User: The target is a formyltransferase family protein from Aeromonas.

Target sequence: MSLLDGVVLLCAQTARSAAYVQALIDKGLRPQGVIVFGSRANIPSSPRDLVVRTLPWFCPDLSIQVEDSLKAADWPFVTVEERALDSEALLSCLEVLSPSLLVYSGYGGQLVPDVVLNMTRVLHIHSGLLPRYRGSTTLYHEILEHNGCAASAILLAQTIDTGPLIASREYPMPPSGMDVDYLYDNLIRADLLTAVLAHYHVTGQLPSSQPQKELMPAYFVIHPVLKHLALKKVDSHRGSS

Starting minibinder sequence: DEDEDEDFEYLMDLLKKLEKADGDKDGIKKILKELAEYLIKAYEEMKDDGDNEYKRRFYKQQIKLIKHLMNN

Predicted starting complex, target first:
């Protein structure tokens, strides 16, 4: 079990946070602190996915709730009921924990406010190869245009997906039949997160960052017909079947 | 209300066609052309004002992406 000095995980009761927590536990990478924010009533009742363990990376069990994973691992955590990231309760928790690195896993589409960005470095894992695939639902745009996926680790800045690039990794298209939105998207993010934090543990530093020099237009949320086309590509490709 | 019902029925029709076109590159291109024409018509009918700014930019991006996919 490796303690990640100065690292705080800021997570919500979401599939992404469940994947992150489970992956960190699996790799024995314990954050110095964990904050779980937002309403427990907002955790979607996910169907029980039959988890196909055909990949060389850790595959989370999304039927396990974030807090249950933390309790089973004996990882202490603080709860904040407010969903807003600039709430007095959340900011007080951050002041007490005093992270040197905050790993962010909030709700979809939620932006980290400047007050948090001014307190600490904030690590975010984006599902898409930056700088090209910035914006919304970029996993599907990348599947459509390049028959592949990627994850990018950045330090957050005020403009979405434009902060310094810490690391990236290309991934194959999801196996045919795998849930893309909740399972595959989150497992590639979790894989890259554990690689970044393992490097941080061994060296005491994040991987070397590079400014993103190109200004790329952000993708909007994908049109439903185009999303369906992307899913058809996933189910019909012969890569991992 | 009637326009929204027609849009939903149109969308469902395209999704059914796409399901049947699995592996048919020419069929998929025809479906994409149909979608592009539909979005172009909706974009051109939409007033160019602040109330429609986000929706117009969304349509413009989707039309550009569809044209790219049809040509590659």
């Amino acid at each position: 079990m490796s303690l990640l000095d100065g690292v705080v995980l800021l997570c919500a009761q979401t599939a992404r946070s469940a994947a992150y927590v489970q992956a960190l536990i699996d790799k024995g990478l314990r954050p110095q602190g964990v904050i779980v924010f937002g309403s427990r009533a907002n955790i979607p009742s996910s169907p029980r996915d039959l988890v196909v363990r055909t990949l060389p990376w850790f595959c989370p069990d999304l039927s396990i709730q974030v807090e249950d994973s933390l309790k089973a691992a004996d990882w202490p955590f603080v709860t904040v009921e407010e969903r807003a990231l600039d709430s007095e309760a959340l900011l007080s928790c951050l002041e007490v924990l005093s992270p040197s690195l905050l790993v962010y896993s909030g709700y979809g589409g939620q932006l980290v406010p400047d007050v948090v960005l001014n307190m600490t470095r904030v690590l975010h894992i984006h599902s898409g190869l930056l700088p090209r695939y910035r914006g919304s639902t970029t996993l599907y745009h990348e599947i459509l245009e390049h028959n592949g996926c990627a994850a990018s680790a950045i330090l957050l800045a005020q403009t979405i997906d434009t902060g310094p690039l810490i690391a990236s990794r290309e991934y194959p298209m999801p196996p045919s039949g795998m849930d893309v939105d909740y399972l595959y998207d989150n497992l590639i993010r979790a894989d890259l997160l554990t690689a970044v934090l393992a490097h941080y543990h061994v060296t005491g530093q994040l991987p070397s960052s590079q400014p993103q020099k190109e200004l790329m237009p952000a993708y909007f949320v994908i049109h439903p017909v185009l999303k369906h086309l992307a899913l058809k590509k996933v189910d019909s490709h012969r890569g991992s079947s | 209300d009637e326009d929204e019902d027609e849009d939903f029925e149109y969308l469902m029709d395209l999704l059914k066609k796409l399901e049947k076109a699995d592996g048919d590159k020419d069929g998929i291109k025809k479906i994409l052309k149909e979608l592009a024409e539909y979005l172009i018509k909706a974009y051109e009918e939409m007033k160019d004002d602040g109330d429609n700014e986000y929706k117009r930019r969304f349509y413009k991006q989707q039309i550009k992406l569809i044209k790219h996919l049809m040509n590659n």

Advisor: All structures and binding outcomes here are computed, not measured.

User: Leu11, in the binder's first helix, rests against target Pro224 and Val225. Is Leu11 to Arg tolerated without loss of affinity?

Advisor: Yes, predicted affinity is about unchanged. Arg11 trades target Val225 for His223 and keeps Pro224, its long stem probably standing in for leucine. The starting design remains the current lead.

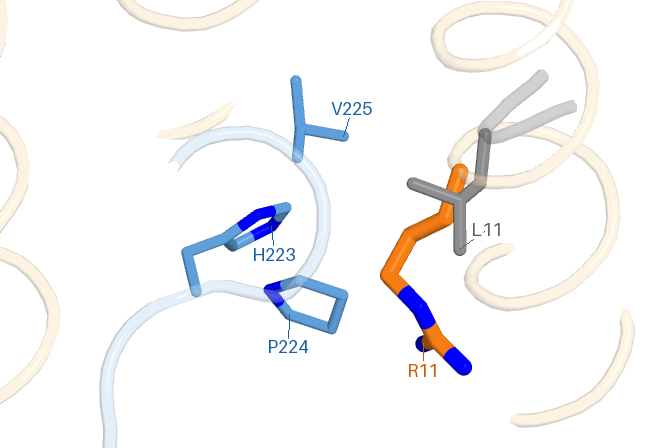
Leu11 to Arg beside target His223, Pro224 and Val225, with the old side chain gray, the new one orange and target residues blue. In every panel, a dashed line is a polar contact in that particular model; the discussion ignores those that don't recur across predictions.

User: Gln61, in the binder's third helix, hydrogen-bonds to the backbone of target Ala218 and Phe220 and touches Tyr219 and Phe220. Does Gln61 to His strengthen binding?

Advisor: No, modelled binding stays about the same, so the replacement is dropped. His61 loses the hydrogen bonds but still meets both target rings, which may be what matters here.

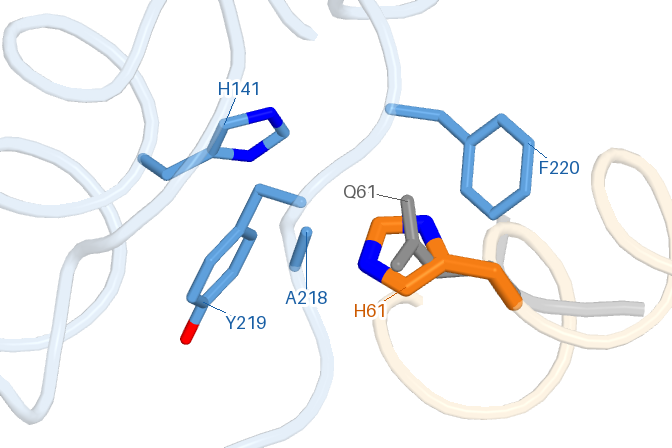
Gln61 to His near target His141, Ala218, Tyr219 and Phe220.

User: Leu39, in the binder's second helix, only grazes target His223. Is Leu39 to His a gain, a loss or neutral?

Advisor: Neutral in the predictions, and not kept. His39 is just as peripheral. Binder Gln62 loses its hold on target His223, at no evident cost.

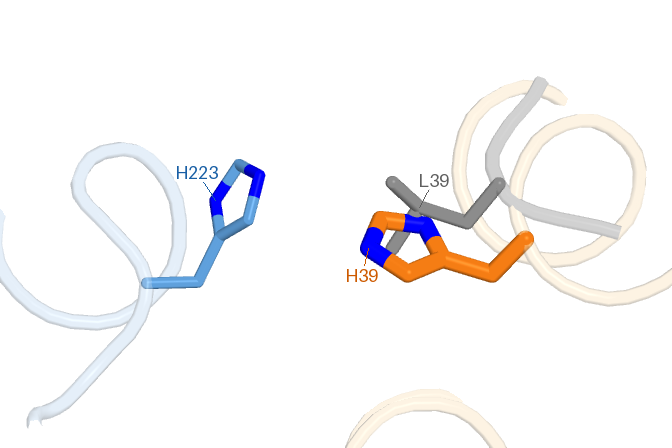
Leu39 to His beside target His223.

User: Leu65, in the binder's third helix, lies against target Glu145 and Leu226. Does Leu65 to Lys tend to improve or spoil binding?

Advisor: It tends to spoil predicted binding, and is discarded. The mutant has no reliable placement on the target. Lysine might have paired with Glu145, but nonpolar contact with Leu226 probably matters more.

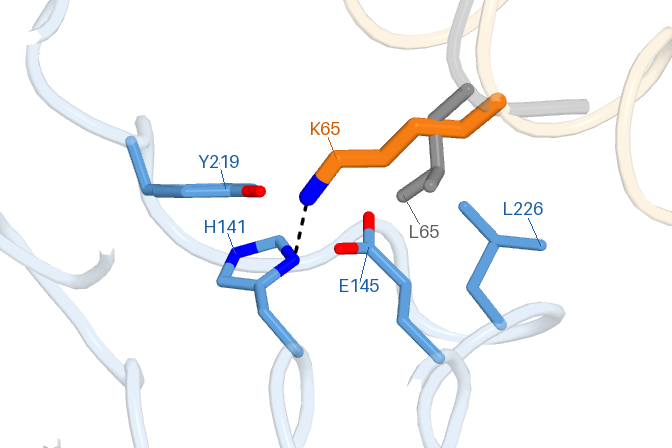
Leu65 to Lys near target His141, Glu145, Tyr219 and Leu226.

User: Binder Ile66 also touches target Leu226, while Leu39 skims His223. How does affinity change with Leu39 to Lys plus Ile66 to Glu?

Advisor: Predicted affinity falls sharply, and neither replacement is kept. The docking becomes uncertain. Burying glutamate against target Leu226 is a plausible cause, but Lys39 could contribute too.

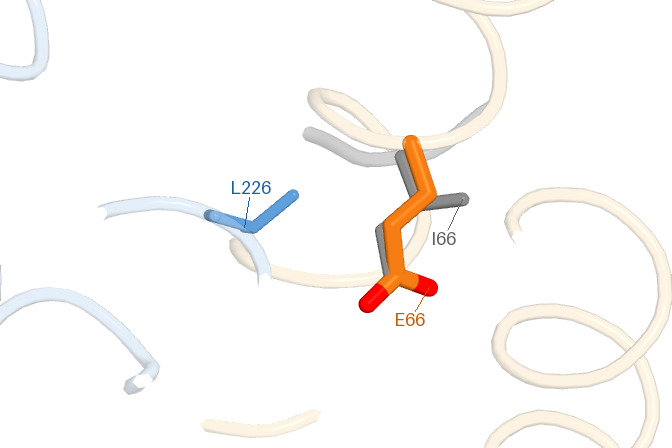
Ile66 to Glu beside target Leu226.

User: Glu19, in the binder's first helix, forms a salt bridge with target Lys232, which binder loop residue Asp22 also touches. Is Glu19 to Lys with Asp22 to Thr tolerated?

Advisor: No, predicted affinity drops, so the current lead stands. No dependable complex emerges. Removing both acids near a target lysine may be the trouble, though their effects cannot be separated here.

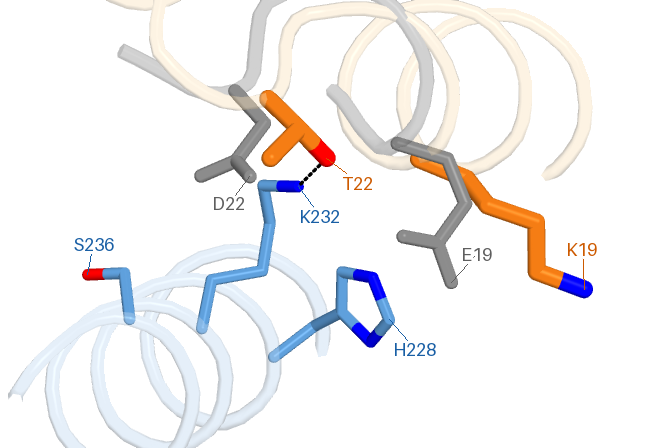
Glu19 to Lys and Asp22 to Thr near target His228, Lys232 and Ser236.

User: Does Glu19 to Arg alone, at that same salt bridge, strengthen binding?

Advisor: No, computed binding is about the same, and Glu19 stays. Arg19 only brushes target His228 and Lys232, and binder His68 loses contact with target Glu145. The salt bridge seems dispensable, so a positive charge here probably does not explain the previous loss by itself.

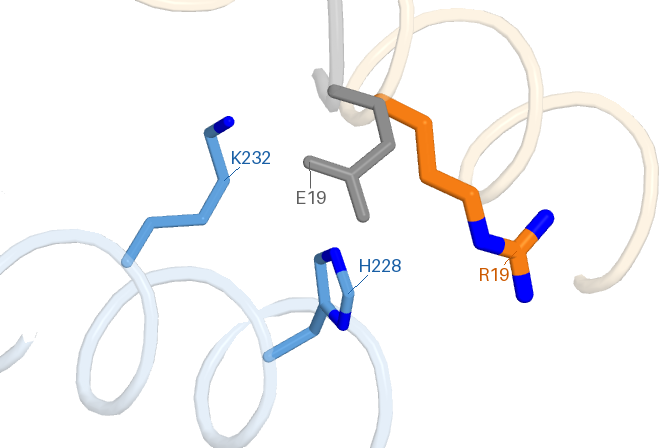
Glu19 to Arg beside target His228 and Lys232.

User: Binder Leu11 touches target Pro224 and Val225, and Leu35, in the second helix, touches His223 and Val225. Is Leu11 to Glu with Leu35 to Ala a gain, a loss or neutral?

Advisor: Neutral, as modelled, and the pair is set aside. Glu11 keeps only target Pro224, and Ala35 has no steady contact. Other binder leucines shift, perhaps compensating: Leu18 takes over target Val225 from Leu15, and Leu69 reaches target Leu226.

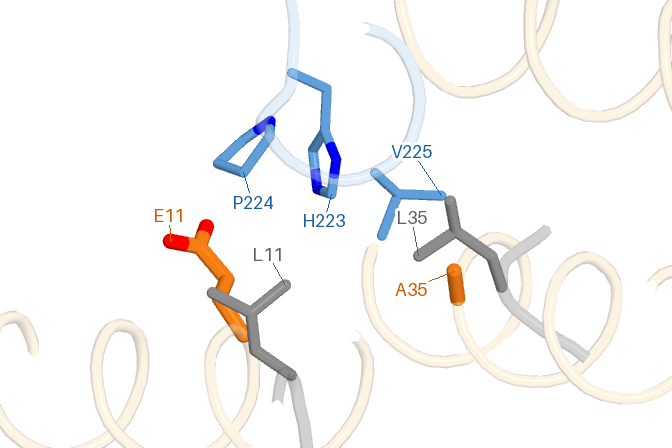
Leu11 to Glu and Leu35 to Ala near target His223, Pro224 and Val225.

User: Leu18, in the binder's first helix, sits against target His228 and Leu229, next to Glu19's bridge to Lys232. Do Leu18 to Arg and Glu19 to Gln together improve or spoil binding?

Advisor: They badly spoil predicted binding and are dropped. The binder's position becomes unclear. Since position 19 tolerated arginine, the likelier cause is a charge replacing Leu18 against target Leu229, though this is not isolated.

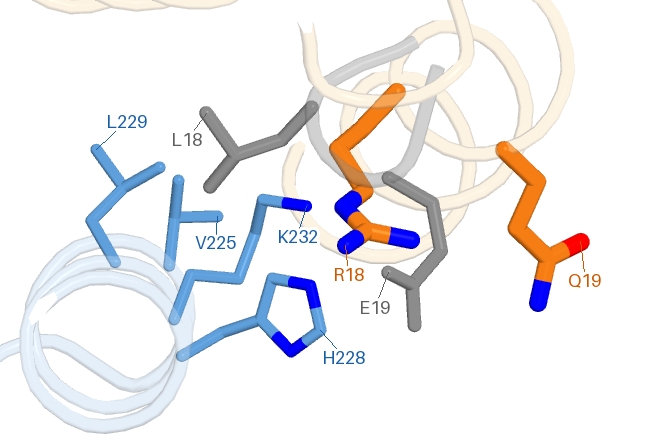
Leu18 to Arg and Glu19 to Gln near target Val225, His228, Leu229 and Lys232.

User: Binder Asp22 touches target Lys232, and Gln61 meets the target's Ala218 to Phe220 stretch. Describe the affinity change from Asp22 to Ser with Gln61 to Phe.

Advisor: Predicted affinity rises, making this mutant the current lead. Ser22 hardly reaches target Lys232. Phe61 gives up the backbone hydrogen bonds but nestles among target His141, Tyr219 and Phe220. Binder Phe58 now touches target Val221, and Gln62 hydrogen-bonds to that residue's backbone. A larger, less polar ring than histidine may suit this aromatic cluster, but either replacement could be responsible.

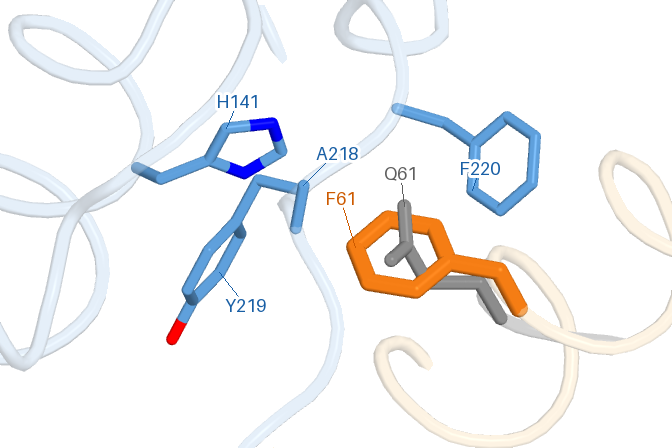
Gln61 to Phe near target His141, Ala218, Tyr219 and Phe220.

User: Leu15, in the binder's first helix, contacts target Val225 and His228. Is Leu15 to Met tolerated?

Advisor: Yes, and predicted affinity even improves, so it joins the current lead. Met15 keeps those contacts, adds target Pro224, and hydrogen-bonds through its backbone to His228. Its flexible, unbranched side chain probably lets the helix settle more snugly.

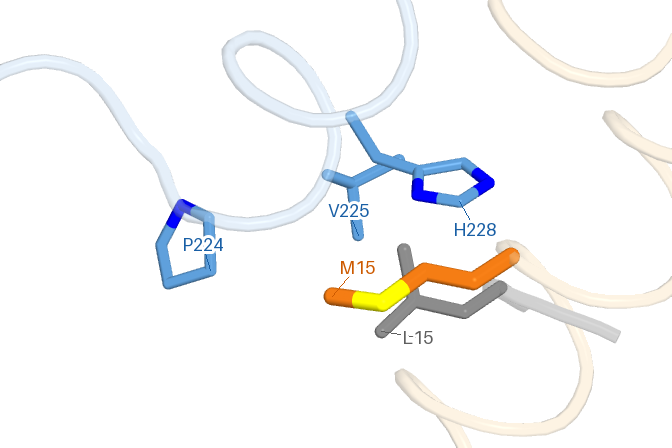
Leu15 to Met beside target Pro224, Val225 and His228.

User: Leu14, in the binder's first helix, touches target Val225, and Leu69, in the third, touches target Leu144. Does Leu14 to Ile with Leu69 to Phe strengthen binding?

Advisor: No, modelled binding gets much weaker, and both leucines stay. There is no trustworthy arrangement to inspect. Both replacements are hydrophobic, so shape may be at fault, whether isoleucine's branching or phenylalanine's bulk.

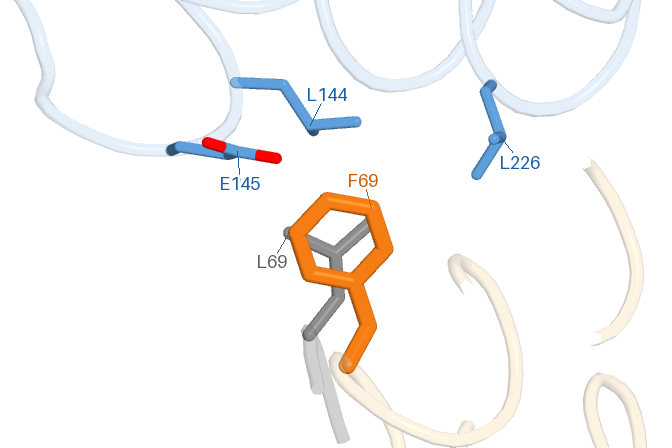
Leu69 to Phe near target Leu144, Glu145 and Leu226.

User: Back at binder Leu18, against target His228 and Leu229, is Leu18 to Pro a gain, a loss or neutral?

Advisor: A large predicted loss, so it is discarded. The binder cannot be placed with confidence. Proline removes leucine's nonpolar reach and probably disrupts the helix as well.

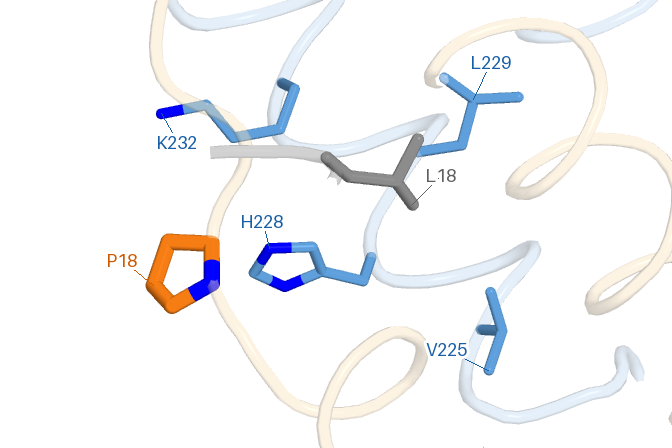
Leu18 to Pro, laid onto the earlier design's pose, near target Val225, His228, Leu229 and Lys232.

User: Gln62, in the binder's third helix, hydrogen-bonds to the backbone of target Val221 and touches His223. Does Gln62 to His improve or spoil binding?

Advisor: It tends to improve predicted binding, and enters the current lead. His62 hydrogen-bonds to the backbone of target Val221 and His223 and lies against Ile222 and His223. Its ring can both donate and accept hydrogen bonds, which likely suits this loop's exposed backbone.

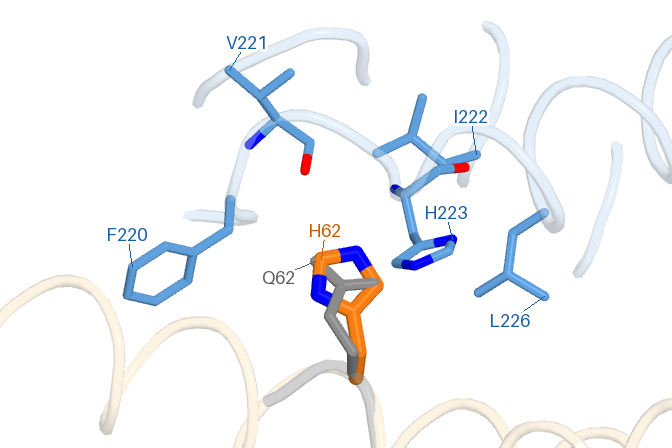
Gln62 to His near target Phe220, Val221, Ile222, His223 and Leu226.

User: Binder Glu19 now lies against target His228 and Lys232, with a hydrogen bond to the former and a salt bridge to the latter. Phe58, in the third helix, touches target Phe220 and His223. How does affinity change with Glu19 to Asp plus Phe58 to Trp?

Advisor: Predicted affinity rises, and both are carried forward. Asp19 keeps the polar links with less surface contact. Trp58 retains the ring contacts and adds a hydrogen bond to target Val221's backbone, presumably through its indole NH. That may explain the gain, but neither replacement is tested alone.

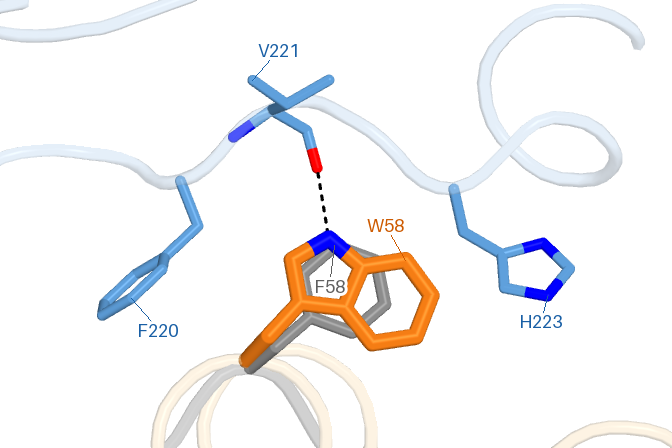
Phe58 to Trp beside target Phe220, Val221 and His223.

User: Which design is best overall, and what does this target want?

Advisor: The best is this last mutant, with Met15, Asp19, Ser22, Trp58, Phe61 and His62. It is predicted to bind far better than the start, with a confidently modelled interface.

Final sequence: DEDEDEDFEYLMDLMKKLDKASGDKDGIKKILKELAEYLIKAYEEMKDDGDNEYKRRWYKFHIKLIKHLMNN

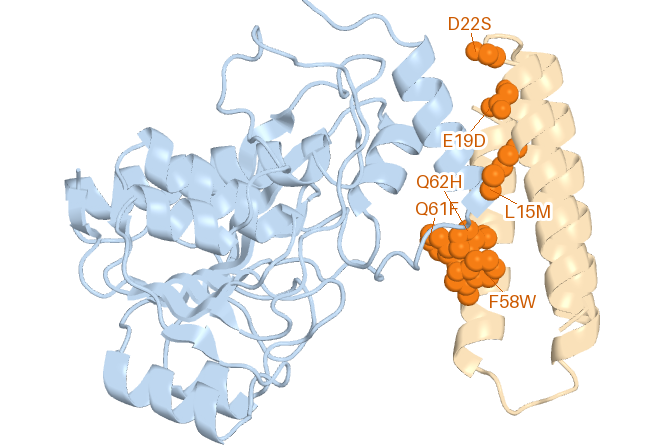
The final complex, with the target pale blue, the binder pale orange and side chains that differ from the start as orange spheres.

The predictions favor nonpolar cover for the target helix running from Pro224 to Leu229, supplied by binder Leu14, Met15, Leu18, Leu65 and Ile66, with Leu69 on target Leu144. Along the target loop from Tyr219 to His223, they favor rings: binder Phe61 in the aromatic cluster, and Trp58 and His62 bonding to the backbone. An acid at binder position 19 complements target His228 and Lys232 but appears optional, and positions 11, 35 and 39 tolerate some change.

They disfavor lysine at binder position 65 and proline at 18. On the less certain evidence of paired replacements, they also argue against charges at 18 or 66, Lys19 with Thr22, and Ile14 with Phe69.